The binder covers a patch made mostly of loops on a CPXCG motif-containing cysteine-rich protein from Photobacterium. One stretch offers a leucine, a tryptophan and a tyrosine among acidic residues. Another carries a glycine and a valine between two aspartates.

Target sequence: MSKTLRPRWLTCTVCDSSQIEVTTELGNDEWLYDGDIAKCLDCCATGFIETDGVDAWFEADEEQKNAQLH

The starting design, a helical minibinder of 93 residues: SSKEVLARFSAEEIAEFRRILRENFEELTRALFIRLRQGEDKLEVFREVLREAGYDLSDEELEAIMELWKELVKENPEEHAKIIEEAIEEENG

Backbone model:
């Protein structure tokens, strides 16, 4: 069963908000897993968690990136 | 790149590195979680484990070893999560 978290150490790559909501089965406030579902609560950009096994970060969905016109 | 650095190792060496990382999975998981939060360099965590196994690797080689670690965590996410949860409980006491 998944749970919803608001890890304060994440940053939205679209609007720089720290208000990221993550839905995860295995993660916690200290560690998240590759592919965990995420969205920014301020700009509503959707995305997911990407990780390299040491750190994790928010990665916006491709259409959210292209909406920036750059 | 790390993938190019990994290509310099033989398949046997890569398998040995994966074995070392897998055998030390709990130690590495705990060390990366605890020591990085204390400001330690992630490469030094890997360096120590590989040195204990007899390998003295460069910074670039250790960064490449982190690619193998990434794969191991993705293959074993439930074990990783359990170790992290235990580490958090021990820290909070």
């Amino acid at each position: 069963m998944s749970k919803t978290l608001r890890p304060r150490w994440l940053t939205c790559t679209v609007c720089d908000s720290s208000q990221i909501e993550v839905t995860t089965e295995l993660g916690n406030d200290e560690w998240l897993y590759d592919g965990d579902i995420a969205k920014c609560l301020d700009c509503c950009a959707t995305g997911f968690i990407e990780t390299d096994g040491v750190d994790a970060w928010f990665e916006a969905d491709e259409e959210q990136k292209n909406a920036q016109l750059h | 790149s790390s993938k190019e650095v990994l290509a310099r190792f033989s398949a046997e060496e890569i398998a040995e590195f994966r074995r070392i990382l897998r055998e030390n999975f709990e130690e590495l998981t705990r060390a990366l979680f605890i020591r990085l939060r204390q400001g330690e360099d992630k490469l030094e965590v890997f360096r120590e484990v590989l040195r204990e196994a007899g390998y003295d690797l460069s910074d670039e080689e250790l960064e490449a070893i982190m690619e193998l670690w990434k794969e191991l965590v993705k293959e074993n996410p439930e074990e990783h999560a359990k170790i992290i949860e235990e580490a958090i409980e021990e820290e909070n006491g």

All structures and effects described here come from models, and none has been checked by experiment. Each variant is built on the working design, the best so far, and compared with it. Substitutions are always in the binder.

## Variant 1: Proline in helix 5

D41S, H80A and A81P come first. Asp41 has no steady target contact. His80 rests against target Trp31 and Tyr33, hydrogen bonding to the latter, while Ala81 touches target Leu26 and Tyr33 and bonds to that tyrosine through its backbone.

Computed binding goes down, and the binder has no reliable placement. Losing the histidine ring and straining the helix with proline could both contribute.

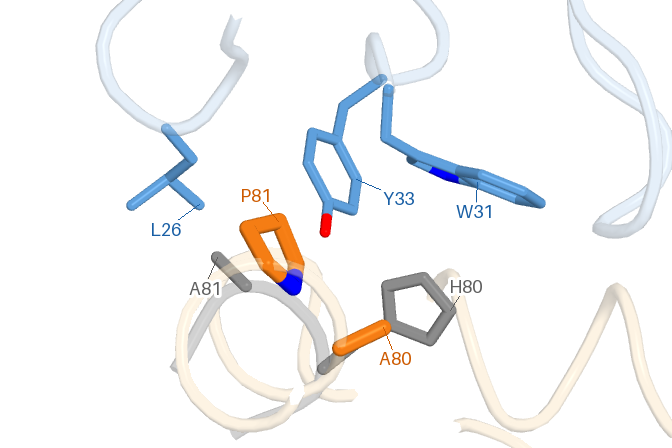
A81P and H80A laid onto the starting pose by target Leu26, Trp31 and Tyr33, with old side chains gray, new ones orange and target residues blue. In every panel, a dashed line is a polar contact in that particular model; the description keeps to bonds found in a majority of the models.

## Variant 2: Two polar replacements

L32R replaces a leucine that grazes target Gly53, and I88N an isoleucine lying against target Glu30.

The pair sends computed binding down, leaving the docking uncertain. Both swaps trade a hydrophobic side chain for a polar one, which may weaken packing at the interface or between the binder's helices.

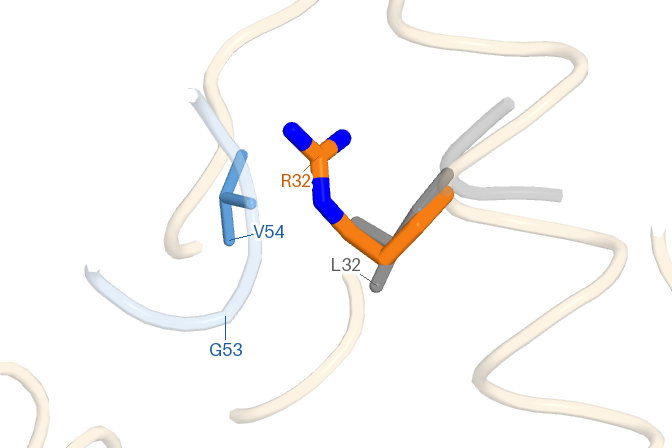
L32R near target Gly53 and Val54.

## Variant 3: Positions 69 and 81

W69H changes the tryptophan that covers target Gly53 and hydrogen bonds to its backbone. A81V enlarges the alanine beside target Leu26 and Tyr33.

Down goes computed binding, with no convincing complex. Glycine leaves its backbone exposed to a broad ring, and histidine may be too small to cover it. Branched valine could also crowd its neighbors.

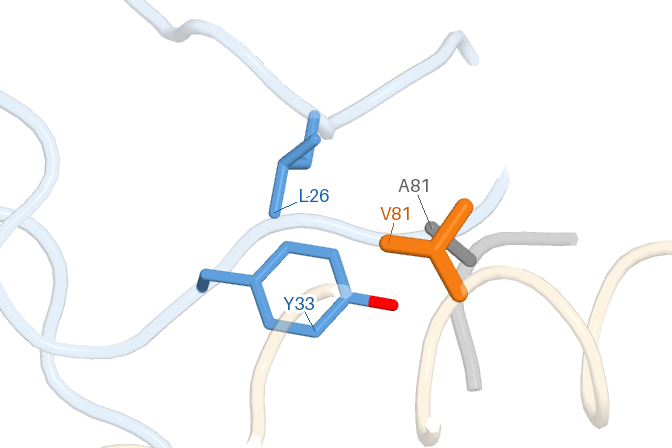
A81V beside target Leu26 and Tyr33.

## Variant 4: Positions 42 and 81

K42P removes a lysine lying on target Val54, while A81L alters the contact with target Leu26 and Tyr33.

Computed binding goes down, and the model cannot settle on an arrangement. Leucine may not fit where alanine sits, although proline could equally disturb helix 3.

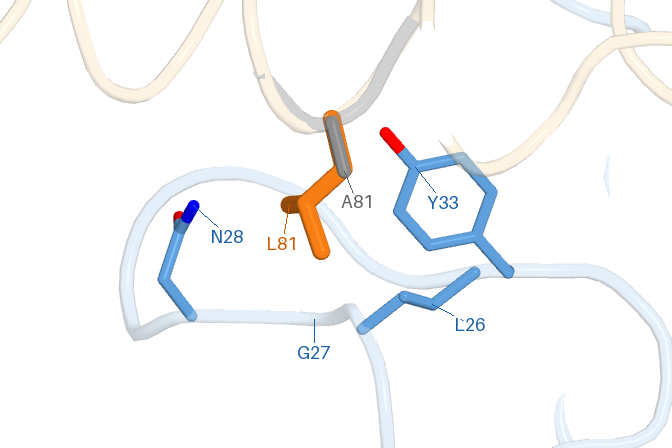
A81L laid onto the starting pose, with target Leu26, Gly27, Asn28 and Tyr33.

## Variant 5: A pair of isoleucines

P77I and A81I replace two residues that touch target Leu26. Ala81 also meets target Tyr33.

The result is a drop in computed binding, without a trustworthy pose. Greasier side chains might seem suited to a leucine and a tyrosine, but the helix probably approaches too closely at position 81 to accept the bulk.

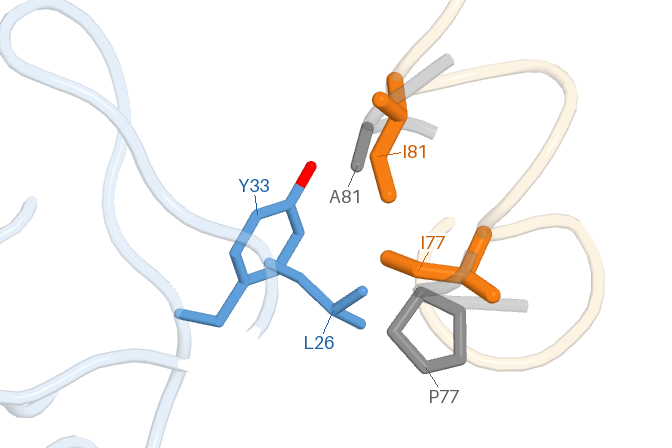
A81I and P77I next to target Leu26 and Tyr33.

## Variant 6: A hydroxyl and a charge reversal

This variant combines S2A, F33Y and E78K. Ser2 has no regular target partner, Phe33 leans on target Glu30 and Trp31, and Glu78 touches target Leu26.

Computed binding holds about level. The placement is too uncertain to show what the new hydroxyl or positive charge does.

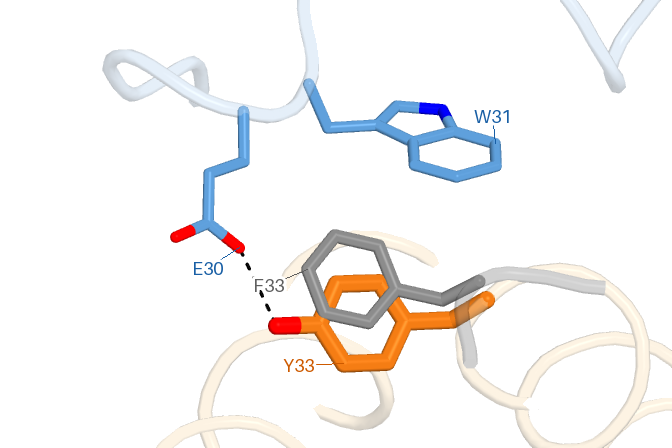
F33Y with target Glu30 and Trp31.

## Variant 7: Arginine in helix 5

A81R puts a long, charged side chain in place of the alanine against target Leu26 and Tyr33. I88L reshapes the residue touching target Glu30.

Computed binding goes down, and no dependable pose emerges. Proline, valine, leucine, isoleucine and arginine at position 81 have now all accompanied losses. That suggests a tight space suited to alanine, though none was tried alone.

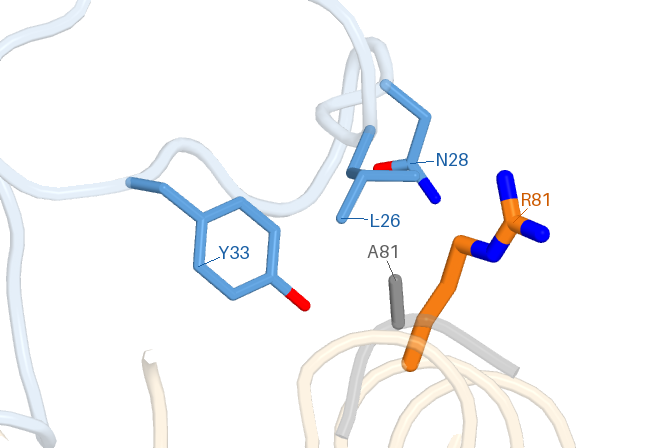
A81R among target Leu26, Asn28 and Tyr33.

## Variant 8: Moving an aromatic ring

F33D removes the ring against target Glu30 and Trp31. L36M and K42F change two neighbors of target Val54, a leucine that brushes it and a lysine that rests on it.

There is little change in computed binding. An aspartate near target Glu30 looks unfavorable, but with the docking unresolved, contacts cannot explain why the set is tolerated.

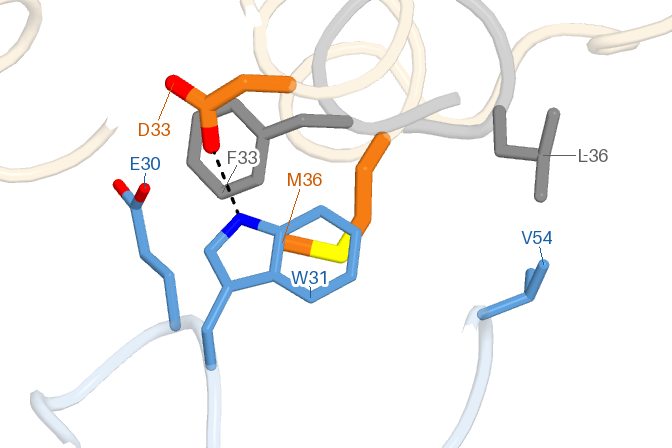
F33D and L36M near target Glu30, Trp31 and Val54.

## Variant 9: Positions 33, 70 and 85

F33Y returns, now with K70A and E85N. Phe33 touches target Glu30 and Trp31, Lys70 lies against target Asp52, and Glu85 just reaches target Asn28.

Computed binding goes up, and this becomes the working design. The binder's new Tyr33 keeps the tryptophan contact and hydrogen bonds to target Glu30. Ala70 still touches target Asp52, and Asn85 hydrogen bonds to target Asn28. Two links disappear: Met66 to target Val54, and the salt bridge from Lys74 to target Asp34.

The new hydrogen bonds may help, but F33Y brought no gain in variant 6, so its companions probably matter.

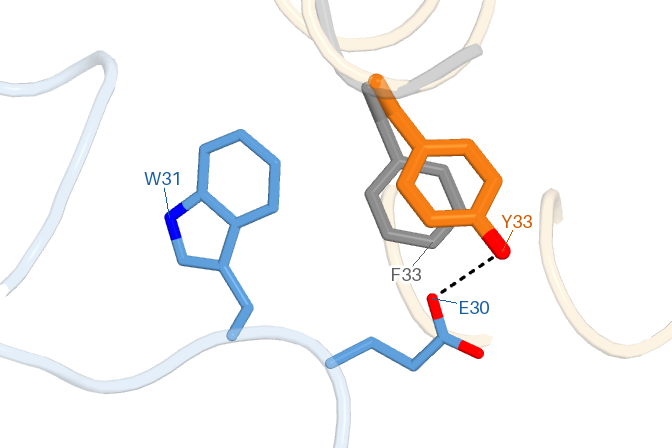
F33Y facing target Glu30 and Trp31.

## Variant 10: Rearranging charges

E27K changes a residue with no steady target contact, R37H replaces an arginine salt-bridged to target Glu30, and A70K restores lysine against target Asp52.

Together they take computed binding down, and the pose becomes doubtful. Shorter, mostly neutral histidine is unlikely to preserve the salt bridge, and position 70 may be cramped for lysine despite the nearby acid.

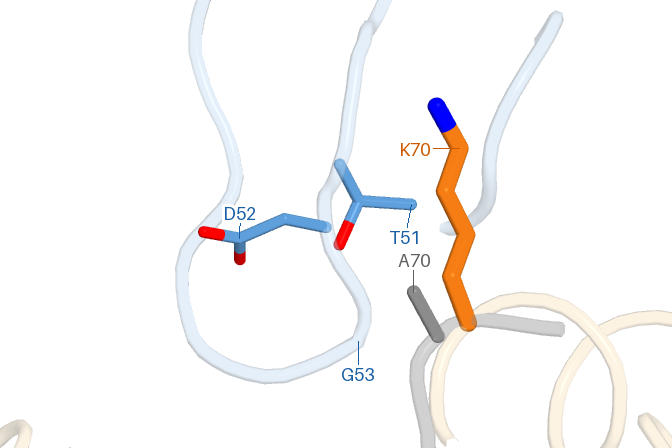
A70K beside target Thr51, Asp52 and Gly53.

## Variant 11: Along helix 5

Next come E78K, I84M and I88A. Glu78 touches target Leu26, Ile84 sits on target Trp31, and Ile88 skims target Asn28 and Glu30.

Up goes computed binding, and all three are carried forward. Lys78 keeps the leucine contact, while Met84 and Ala88 both meet target Trp31. Lys42 gains salt bridges to target Asp52 and Asp55, and Lys74 recovers its bridge to target Asp34. His80 loses contact with target Trp31, and Asn85 loses its hydrogen bond.

Flexible methionine and small alanine may let the helix settle around the tryptophan, while E78K should suit this acidic target. Their separate shares are unknown.

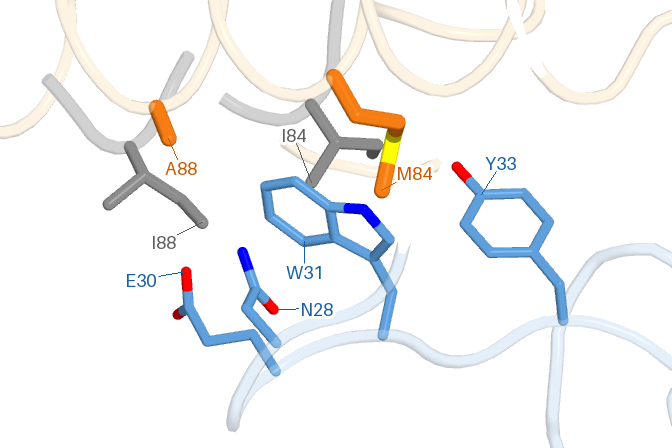
I84M and I88A near target Asn28, Glu30, Trp31 and Tyr33.

## Variant 12: Positions 44 and 77

E44D shortens a side chain with no steady target contact. P77Q replaces a proline now touching target Leu26 and Tyr33.

Computed binding stays about the same, so neither is adopted. Asp44 remains uninvolved. Gln77 keeps the tyrosine contact, gives up the leucine and hydrogen bonds to the backbone of target Asp34, possibly an even trade.

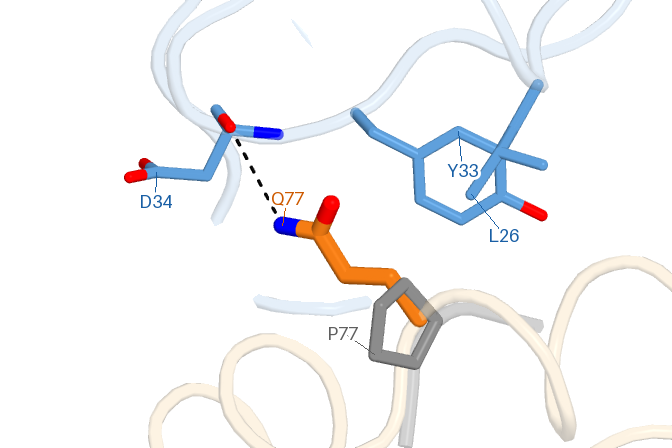
P77Q with target Leu26, Tyr33 and Asp34.

## Variant 13: Glutamine in new company

P77Q again replaces the proline against target Leu26 and Tyr33. It comes with L50F and K82R, at positions lacking regular target partners.

This time computed binding goes down. Gln77 touches target Tyr33 without the backbone hydrogen bond, and Phe50 and Arg82 make no steady contact. The missing bond could matter, as could fitting a larger ring into helix 3.

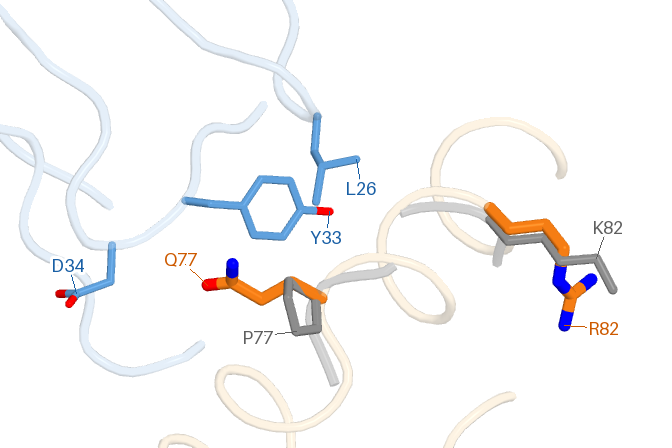
P77Q and K82R, shown with target Leu26, Tyr33 and Asp34.

## Variant 14: Three basic residues

R37I, K42R and K74R all alter salt-bridging residues. Arg37 pairs with target Glu30, Lys42 with target Asp52 and Asp55 while touching Val54, and Lys74 with target Asp34.

Computed binding goes down sharply. Ile37 only grazes the glutamate. Arg42 retains target Val54 and Asp55 but loses Asp52, whereas Arg74 keeps its bridge. Ala88 also leaves target Trp31. The lost charge pairs are a likely cause, and arginine need not reproduce lysine's geometry.

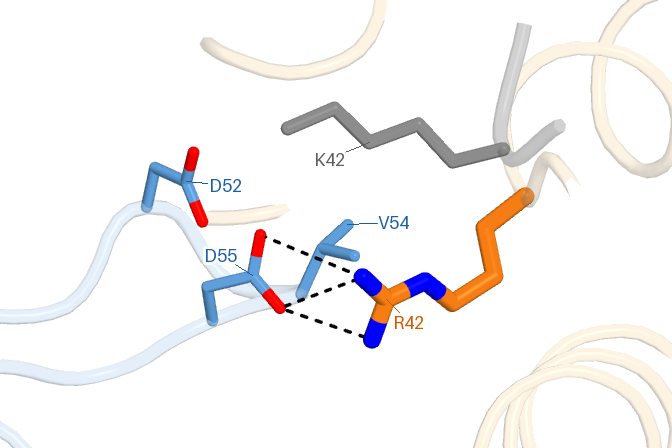
K42R by target Asp52, Val54 and Asp55.

## Variant 15: Positions 66, 70 and 80

M66K changes a methionine that brushes target Asp52 and Val54, and A70Q enlarges the alanine on that aspartate. H80W replaces the histidine that touches and hydrogen bonds to target Tyr33.

A large drop in computed binding follows, with no credible placement. Tryptophan may be too big to preserve the histidine's bond, and glutamine may crowd position 70.

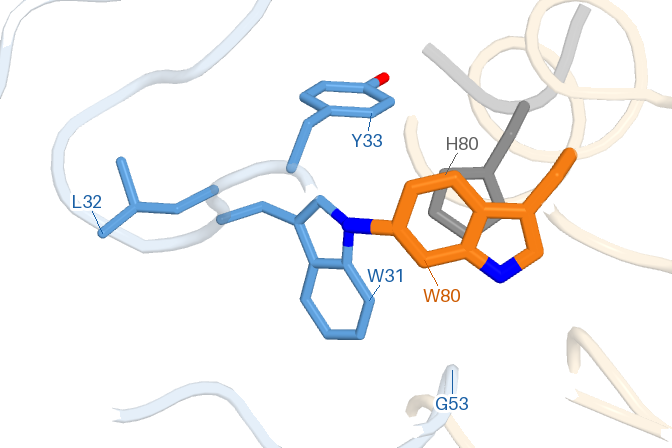
H80W amid target Trp31, Leu32, Tyr33 and Gly53.

## Variant 16: Outside the contact patch

E44D, K82R and E91A change three residues, none in steady contact with the target.

Computed binding goes up, making this the working design. The replacements form no steady contacts either, so the interface offers no direct explanation. Removing a negative charge could ease repulsion from the acidic target, and alanine favors helices, but both ideas are conjecture.

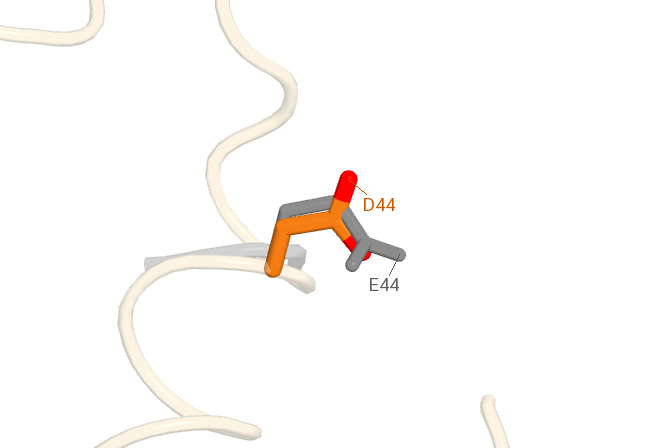
E44D, with no target residue close enough to be drawn.

## Variant 17: A loop and a helix start

L57F changes a loop residue with no regular target partner. P77K replaces the proline against target Leu26 and Tyr33.

The pair moves computed binding up, and both are kept. Phe57 makes no steady target contact. Lys77 touches target Tyr33 and hydrogen bonds to the backbone of target Asp34. Glutamine made that bond without a gain in variant 12, so the positive charge, or an effect of Phe57 within the binder, may be the difference.

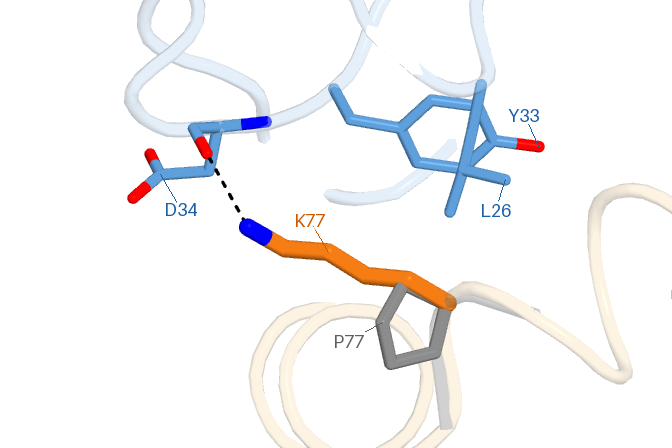
P77K alongside target Leu26, Tyr33 and Asp34.

## Variant 18: Positions 36, 70 and 92

L36M replaces a leucine just reaching target Val54, A70S an alanine against target Asp52, and N92D an asparagine skimming target Glu30.

Computed binding goes down. Met36 rests more fully on the valine and Ser70 keeps its contact, but Asp92 has no steady partner and the binder's Tyr33 stops packing against target Glu30. Added negative charge may repel that glutamate, although the three effects cannot be separated.

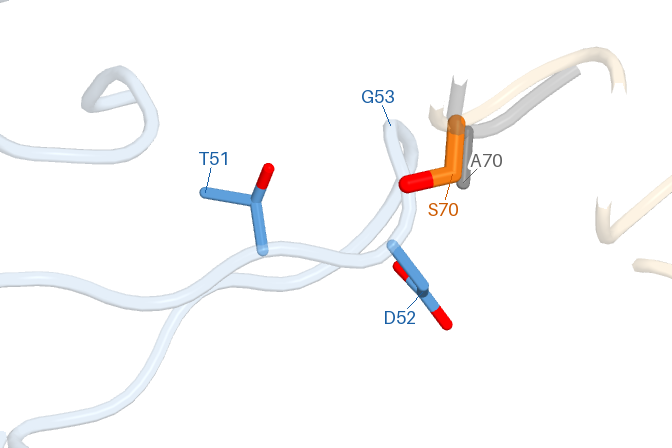
A70S near target Thr51, Asp52 and Gly53.

## What this target wants

The best design overall is variant 17, with computed binding far above the start and a confidently modelled interface. It carries F33Y, E44D, L57F, K70A, P77K, E78K, K82R, I84M, E85N, I88A and E91A.

Final sequence: SSKEVLARFSAEEIAEFRRILRENFEELTRALYIRLRQGEDKLDVFREVLREAGYDFSDEELEAIMELWAELVKENKKEHARIMNEAAEEANG

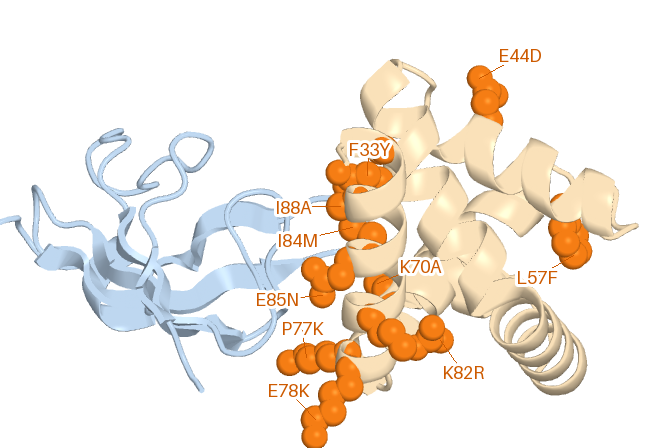
The final complex, with the target pale blue, the binder pale orange and side chains that differ from the start as orange spheres.

The predictions favor close packing of helix 5 against the target's exposed hydrophobic residues. Small Ala81 and hydrogen-bonding His80 meet target Tyr33, and Ala81 and Lys78 touch target Leu26. Flexible Met84 and small Ala88 cover target Trp31, joined by the binder's Tyr33, whose hydroxyl can bond to target Glu30.

At the other loop, they favor a broad ring, Trp69, bonded to the backbone of target Gly53, with Val73 packing alongside. Leu32 supplies a hydrophobic contact to target Val54, and compact Ala70 fits against target Asp52.

The acidic residues appear to want well-placed positive charges: Lys42 at target Asp52, and Lys74 and Lys77 at the side chain and backbone of target Asp34. Arg37 also seems worth keeping, though its bridge to target Glu30 is not among the final design's main contacts.

The models argue against proline or bulk at position 81, replacing His80 or Trp69, enlarging Ala70, and giving up salt bridges. Since every variant changed several residues, these preferences are inferences from combinations.